# Designing a minibinder against an archaeal MoaD/ThiS family protein

The target is a MoaD/ThiS family protein from Thermogladius calderae, one of a family of small, ubiquitin-like sulfur carriers. The site comprises one face of its β-sheet, the neighbouring loops and the C-terminal tail.

Target sequence: MRVRVFFVGEAASIFGRRFVDVEFDEEEVELRRLVEKLREFESYRRLEERLNLVWFLVGDLQAAPTTRLRDGDVVTVMPPLYEGG

Starting binder, 94 residues: QRDDARGRYRFVQIPRVRDGDRVYEQENVQPTEMTLARARRAARRARALLRRLAALAGLPPSSVEPVDGPDVVAGVALFRPDGRPSWLLAIVRV

Co-folded model of the target and the binder:
Amino acid sequence: MRVRVFFVGEAASIFGRRFVDVEFDEEEVELRRLVEKLREFESYRRLEERLNLVWFLVGDLQAAPTTRLRDGDVVTVMPPLYEGG
Amino acid sequence: QRDDARGRYRFVQIPRVRDGDRVYEQENVQPTEMTLARARRAARRARALLRRLAALAGLPPSSVEPVDGPDVVAGVALFRPDGRPSWLLAIVRV
Repeated sequence: MRVRVFFVGEAASIFGRRFVDVEFDEEEVELRRLVEKLREFESYRRLEERLNLVWFLVGDLQAAPTTRLRDGDVVTVMPPLYEGG
Repeated sequence: QRDDARGRYRFVQIPRVRDGDRVYEQENVQPTEMTLARARRAARRARALLRRLAALAGLPPSSVEPVDGPDVVAGVALFRPDGRPSWLLAIVRV
């Protein structure tokens, strides 16, 4: 299965790309598996270091670590809507 | 006003979360108080980010609308076609 991961706002600026495609052998995986794959990118690790919290969404709904992803799902990584001081 | 300079506002957001067959709202309240100027800036930034999300989710730009409420000085939500918000954000006077 394959999912496209988009980065928006400061997440896009830090990551340096608008999206990446991530493939898995399984037909369905949990979001936490996607996060593990994203951590293989240095730019994603840099993103996590610079932002205290990022939001993962599948479509327009927030995803939990146990949210299941299927082929063709569109995942969005958003920076915090509130930036502290 | 002087109250605005001292921080009298808090950021509240209520995303809807999909986890399997469950869809629920999860209220998140930023504990740090902010000034009105920071509150309005945060609302503008949130609106821009929600409009980008709407586009990626295949929703029209009109899905992102301002919202009102008791003690709400600035609010915005991303609305689903059924009229319910998928993500509501409000700056509230404390």

The binder begins with its first strand alongside the target's Gln62 and its helix across the target's sheet. Each candidate carries substitutions in the binder and is compared with the incumbent, the best design so far. All structures and binding effects here are predicted by computer, not measured in a laboratory.

## Arginine 22 to glycine

In the model, does arginine 22 to glycine tighten or loosen the complex?

Result: It loosens the modelled complex. Neither residue at this second-strand position holds a steady target contact, though binder Leu49 loses its packing against the target's Met78. Glycine may make the strand too flexible, but the contacts offer no direct explanation.

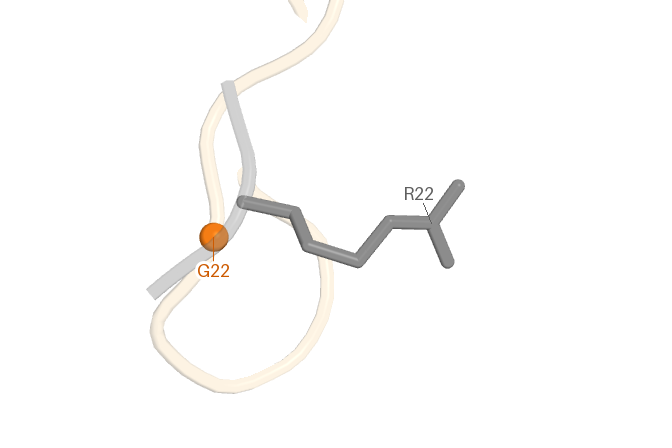
Arginine 22 to glycine, with the old side chain gray and the new orange; target residues, blue in these close-ups, are too distant to be drawn here. The close-ups each come from a single predicted structure, whose polar contacts are dashed; the discussion ignores those that don't recur across predictions.

## Arginine 16 to histidine, leucine 49 to phenylalanine, alanine 57 to methionine, arginine 80 to tyrosine

What do these four substitutions do to predicted affinity?

Result: They lower it sharply, and the model cannot place the binder reliably. In the incumbent, Arg16 pairs with the target's Gln62 backbone, Leu49 and Ala57 rest against the target from the helix, and Arg80 forms a salt bridge with the target's Asp60. Larger helix residues may crowd the interface, but no single substitution can be blamed.

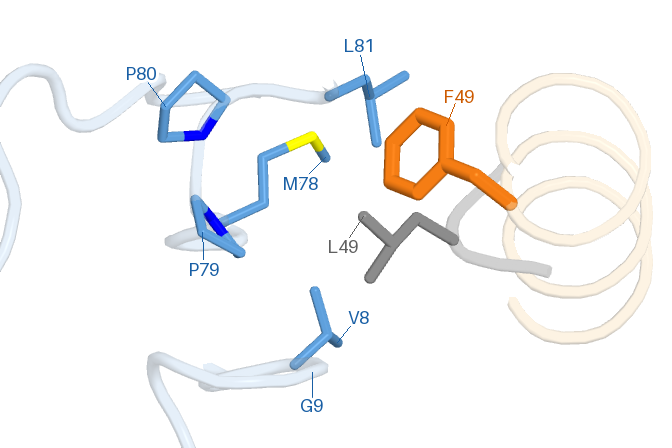
Leucine 49 to phenylalanine, with target Val8, Gly9 and Met78 through Leu81.

## Leucine 49 to isoleucine

Does leucine 49 to isoleucine weaken predicted binding?

Result: Yes, it does. Leucine reaches from the helix to the target's Met78, Pro79 and Leu81. Isoleucine loses Pro79, although binder Ala46 now meets the target's Leu81. The two side chains are equally large and hydrophobic, so shape probably matters: isoleucine branches nearer the backbone and suits a helix less well.

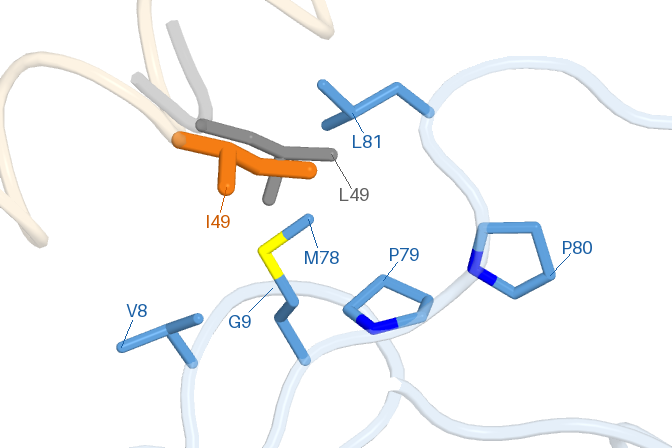
Leucine 49 to isoleucine, with target Val8, Gly9 and Met78 through Leu81.

## Arginine 45 to glutamine

Does arginine 45 to glutamine give better predicted affinity than the incumbent has?

Result: No, far poorer affinity. This helix arginine forms salt bridges with the target's Glu10 and Glu83 and hydrogen bonds to the backbone of its Pro80 and Leu81. Shorter, neutral glutamine only grazes Leu81, and binder Leu53 loses the target's Met78. In this particular design, the polar network appears to help seat the helix.

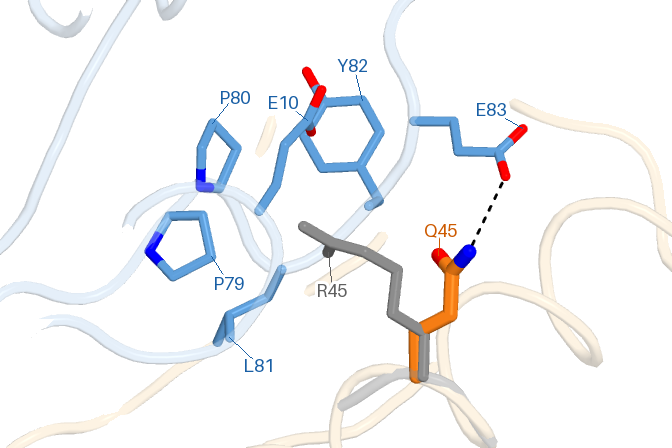
Arginine 45 to glutamine, with target Glu10 and Pro79 through Glu83.

## Alanine 57 to phenylalanine

Would swapping the incumbent for the alanine 57 to phenylalanine candidate improve our predicted hit?

Result: No, it is a large setback, with no dependable modelled arrangement. Alanine sits near the end of the helix, against the target's Gly59 and Asp60. A rigid, nonpolar ring probably fits badly beside this polar turn.

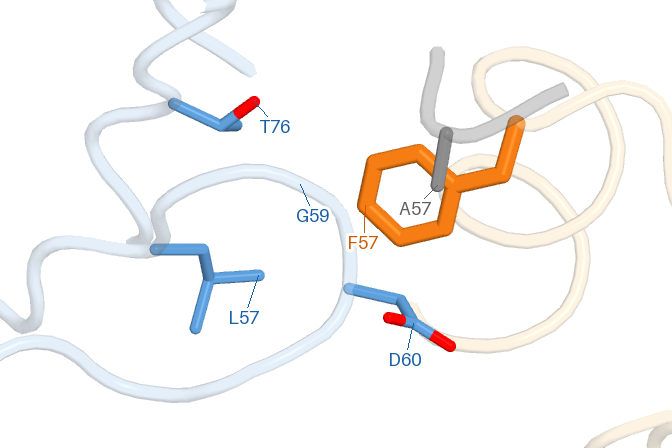
Alanine 57 to phenylalanine, with target Leu57, Gly59, Asp60 and Thr76.

## Valine 17 to leucine

Does valine 17 to leucine make the modelled association less stable?

Result: Yes, it becomes less stable. Both residues lie against the target's Gln62, so the contacts do not explain the loss. Valine's greater preference for β-strands may help this edge of the binder hold its shape.

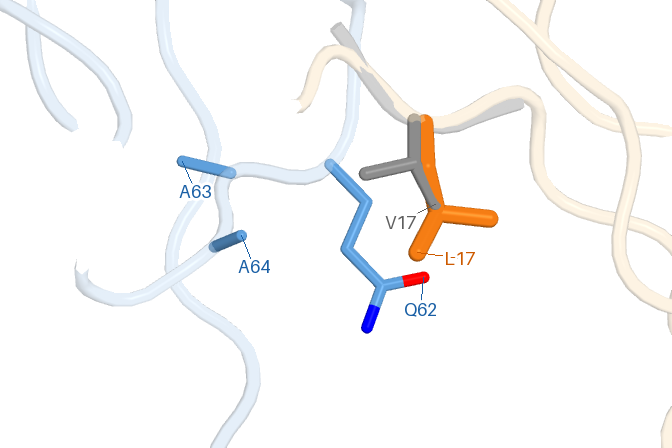
Valine 17 to leucine, with target Gln62, Ala63 and Ala64.

## Leucine 56 to phenylalanine

Does leucine 56 to phenylalanine tighten or loosen the computed complex?

Result: It loosens it greatly, leaving the binder's placement uncertain. Leucine fits between the helix and the target's Phe6 and Thr76. An aromatic neighbour for Phe6 sounds attractive, but the ring is probably too broad for the space.

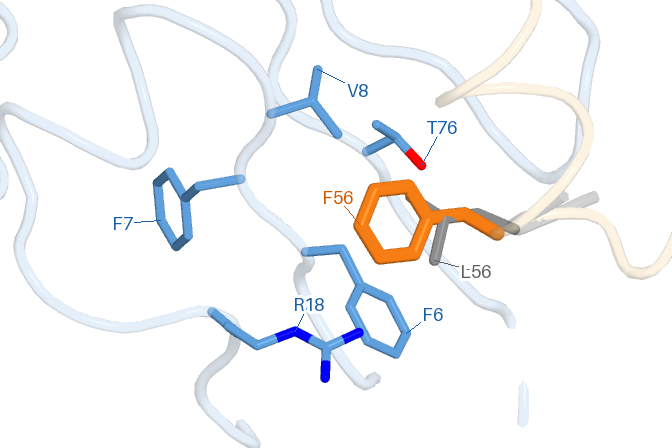
Leucine 56 to phenylalanine, with target Phe6, Phe7, Val8, Arg18 and Thr76.

## Methionine 34 to phenylalanine

What does methionine 34 to phenylalanine do to predicted affinity?

Result: Nothing meaningful; it holds steady, and the incumbent stays. From the second strand, methionine leans on the target's Tyr82, whereas phenylalanine only brushes Tyr82 and Glu83. This contact seems to contribute little.

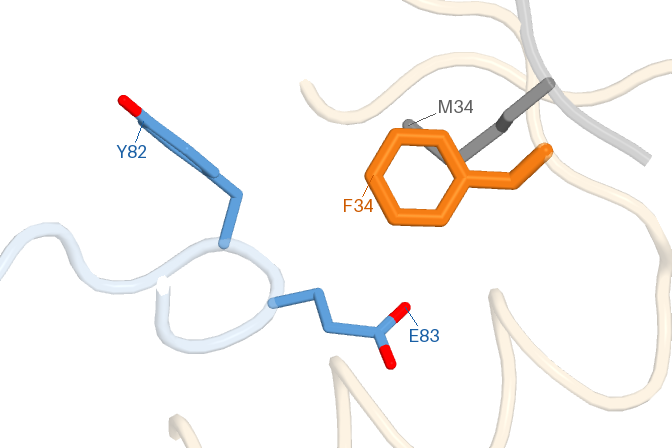
Methionine 34 to phenylalanine, with target Tyr82 and Glu83.

## Arginine 10 to leucine

Does arginine 10 to leucine weaken predicted binding?

Result: No, it strengthens it, and this candidate becomes the incumbent. Neither first-strand residue contacts the target consistently. Elsewhere, binder Ala46 gains packing against the target's Leu81 while binder Phe11 loses it. The benefit may arise within the binder's own fold, since the contacts do not account for it.

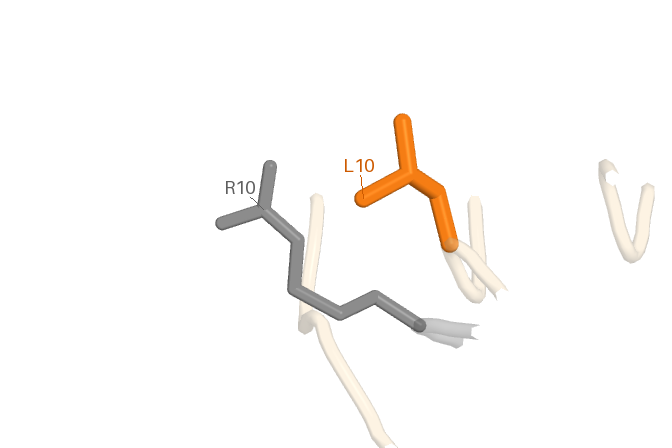
Arginine 10 to leucine, with no target residue near enough to be drawn.

## Arginine 16 to methionine, valine 23 to proline, arginine 52 to phenylalanine, leucine 56 to phenylalanine

Do these substitutions give better predicted affinity than the incumbent has?

Result: No, much poorer affinity, and no trustworthy docked structure. Replacing Arg52, which rests on the target's Val8, removes a positive charge near the target's Arg18, but any benefit is hidden. Phenylalanine 56 has already fared badly alone, and proline may disrupt the second strand. Their separate effects, and that of methionine 16, cannot be untangled.

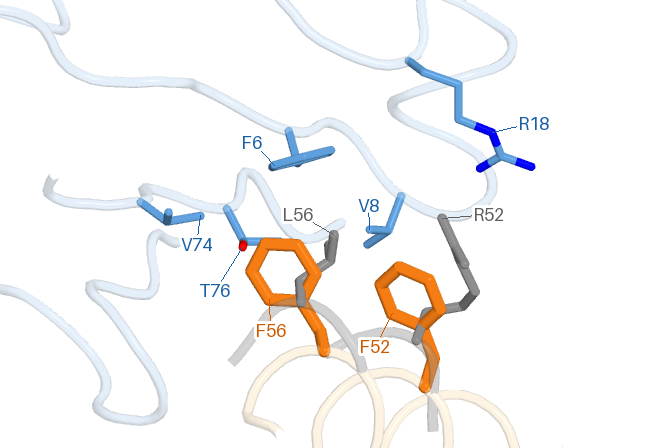
Leucine 56 and arginine 52 to phenylalanine, with target Phe6, Val8, Arg18, Val74 and Thr76.

## Glutamine 30 to glycine, arginine 52 to methionine, leucine 53 to arginine, tryptophan 87 to leucine

Would swapping the incumbent for this candidate improve our predicted hit?

Result: No, it is a major setback. Some new contacts look appealing: Arg53 forms a salt bridge with the target's Asp60, and Met52 lies on the target's Val8 and Gly9. But Gly30 loses glutamine's hydrogen bond to the target's Tyr82, and Leu87 gives up tryptophan's broad packing on the target's Trp55, Leu57, Met78 and Leu81.

The binder shifts, and its residues 15 to 17 let go of the target's Gln62. The new polar contacts apparently cannot repay these combined losses.

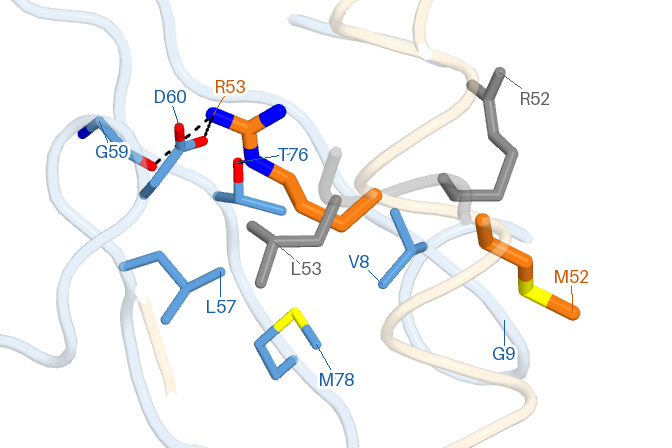
Leucine 53 to arginine and arginine 52 to methionine, with target Val8, Gly9, Leu57, Gly59, Asp60, Thr76 and Met78.

## Arginine 80 to serine

Does arginine 80 to serine make the modelled association less stable?

Result: No, it becomes more stable, and serine joins Leu10 in the new incumbent. The loop arginine forms a salt bridge with the target's Asp60 and touches its Leu61. Serine hydrogen bonds to Asp60 instead, while binder Arg16 settles against the target's Leu61. A short donor may satisfy the aspartate with less crowding and less loss of flexibility.

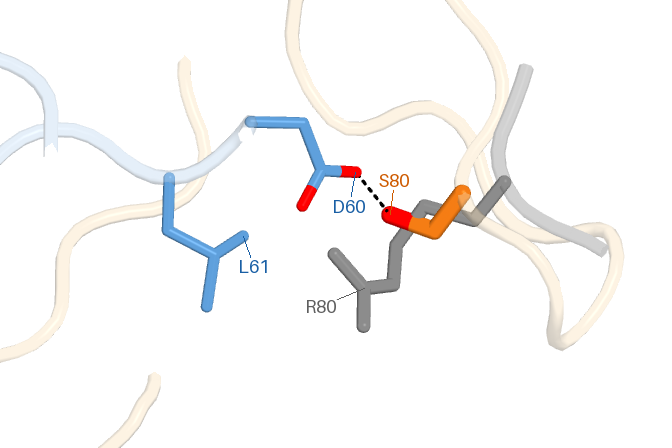
Arginine 80 to serine, with target Asp60 and Leu61.

## Arginine 16 to phenylalanine

In the model, does arginine 16 to phenylalanine tighten or loosen the complex?

Result: It loosens the modelled complex considerably. The backbone hydrogen bond to the target's Gln62 survives, but the packing on its Leu61 goes. Binder Asp19 also loses the target's Ala64 and Thr66, and binder Pro15 moves from the target's Gln62 to Trp55. Arginine's long, flexible side chain may help the strand lie properly along the target.

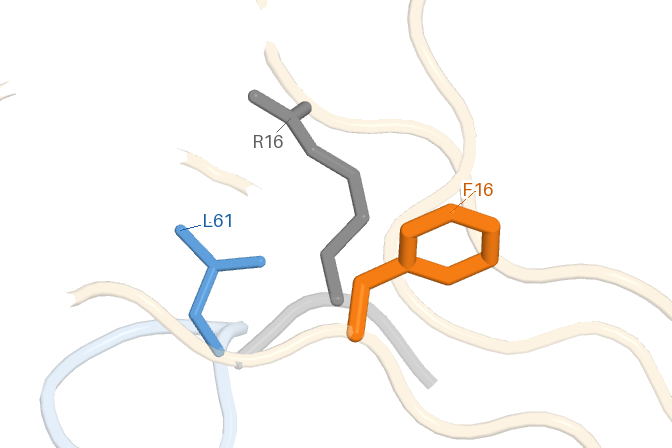
Arginine 16 to phenylalanine, with target Leu61.

## Arginine 18 to glutamate

What does binder arginine 18 to glutamate do to predicted affinity?

Result: It lowers it. Arginine packs against the target's Leu61, and its backbone hydrogen bonds to the target's Gln62 and Thr67. Glutamate keeps no lasting contact, and neighbouring strand residues rearrange. Reversing the charge near the target's acidic Asp60 may contribute. Notice that changing a side chain can cost backbone bonds.

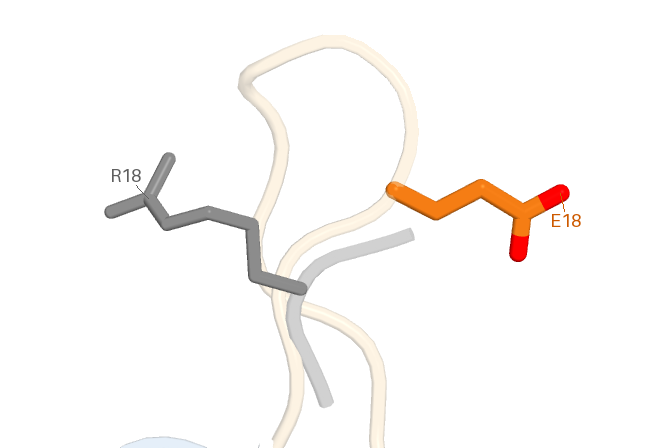
Arginine 18 to glutamate, with the old binder laid onto the new pose and no target residue near enough to be drawn.

## Phenylalanine 11 to methionine

Does phenylalanine 11 to methionine weaken predicted binding?

Result: No, it looks unaffected, so the incumbent stays. Both first-strand residues pack against the target's Tyr82, suggesting that a ring is optional. New contacts from binder Gln13 and Trp87 to the target's tail bring no clear gain.

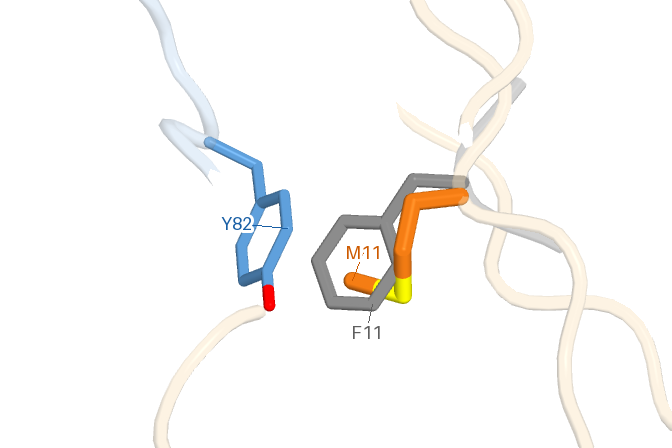
Phenylalanine 11 to methionine, with target Tyr82.

## Arginine 38 to histidine

Does arginine 38 to histidine give better predicted affinity than the incumbent has?

Result: No, about equal affinity, and the substitution is not kept. From the helix, arginine just skims the target's Gly85, and histidine its Gly84 and Gly85. The tip of the tail probably offers little to grip.

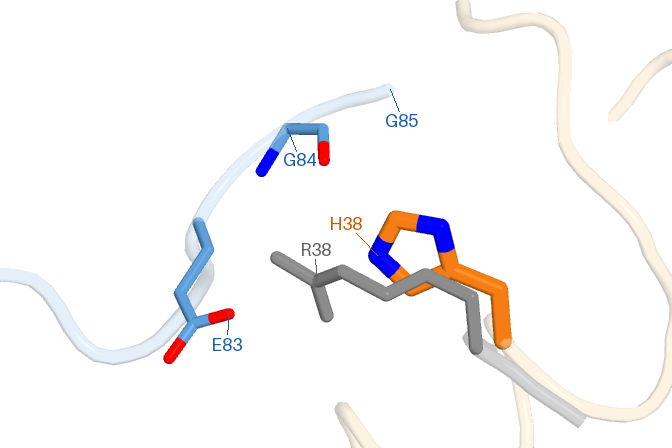
Arginine 38 to histidine, with target Glu83, Gly84 and Gly85.

## Proline 15 to asparagine, threonine 32 to valine, leucine 53 to alanine, alanine 57 to glutamine

Would swapping the incumbent for this candidate improve our predicted hit?

Result: Yes, it is an improvement, and all four substitutions carry forward. Where alanine simply rested on the target's turn, Gln57 hydrogen bonds to the target's Thr76 and to the backbone of its Leu57, Gly59 and Val74. Ala53 keeps the target's Met78 but releases Leu57 and Thr76, plausibly making room for the glutamine.

Asn15 adds a hydrogen bond to the target's Gln62, and Val32 makes no steady contact. Binder Arg45 loses its salt bridge to the target's Glu83. The gain belongs to the group, since no candidate isolates any member.

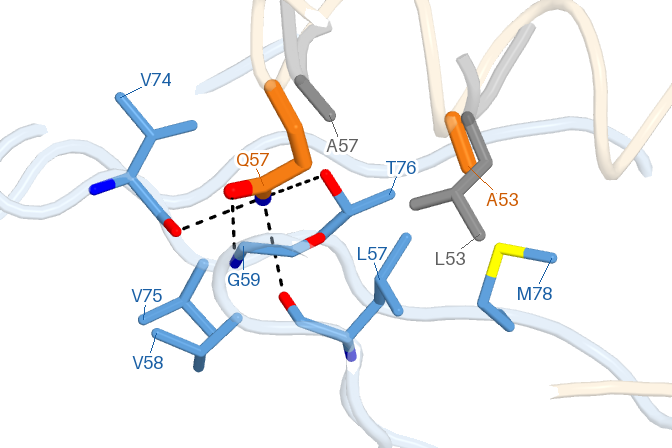
Alanine 57 to glutamine and leucine 53 to alanine, with target Leu57 through Gly59, Val74 through Thr76, and Met78.

## Arginine 45 to glutamate

Does arginine 45 to glutamate make the modelled association less stable?

Result: No, stability is about the same, and the incumbent stays. Yet glutamate loses the salt bridge to the target's Glu10 and the hydrogen bonds to its Pro80 and Leu81 backbone. Why is glutamine so costly earlier? The contacts do not settle it, but the binder has since changed, and its newer anchors may reduce its reliance on Arg45.

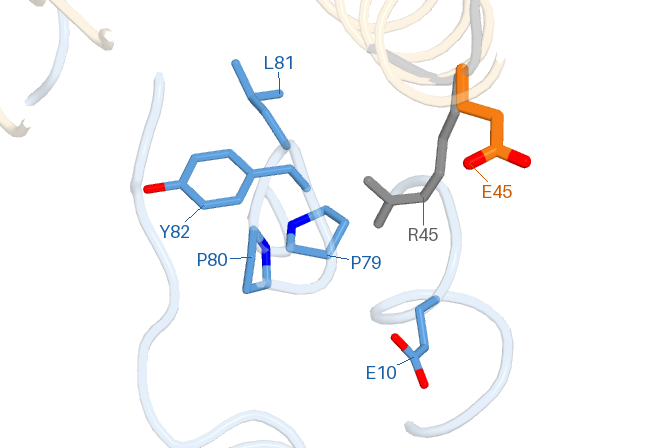
Arginine 45 to glutamate, with target Glu10 and Pro79 through Tyr82.

## What this target wants from a binder

The best design carries arginine 10 to leucine, proline 15 to asparagine, threonine 32 to valine, leucine 53 to alanine, alanine 57 to glutamine and arginine 80 to serine. Its interface is modelled with confidence, and its predicted binding is far better than that of the starting binder.

Final binder: QRDDARGRYLFVQINRVRDGDRVYEQENVQPVEMTLARARRAARRARALLRRAAALQGLPPSSVEPVDGPDVVAGVALFSPDGRPSWLLAIVRV

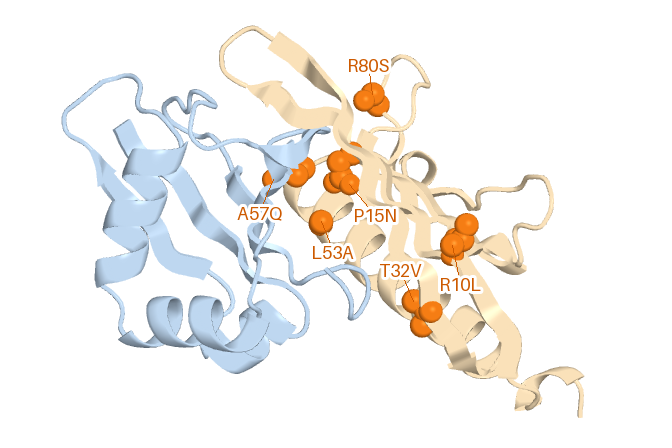
The whole final complex, with the target pale blue, the binder pale orange and side chains that differ from the start as orange spheres.

The predictions favor a binder strand paired with the target around Gln62, with valine at 17 and arginines at 16 and 18 lying on the target's Leu61. Over the target's hydrophobic face, they favor leucines at binder positions 49 and 56. Binder Trp87 also covers this face, though it is never varied alone.

Around the target's Gly59 and Asp60, the predictions favor well-placed hydrogen bond donors: serine at binder position 80, and glutamine at 57 in company with Ala53, Asn15 and Val32. Binder Arg45 appears important in the starting design but replaceable in the final one. Leucine is preferred at 10 for unclear reasons, while 11, 34 and 38 tolerate the substitutions tried.

The predictions argue against phenylalanine at binder positions 16, 56 and 57, glutamate at 18, glycine at 22, and even the conservative swaps to leucine at 17 and isoleucine at 49.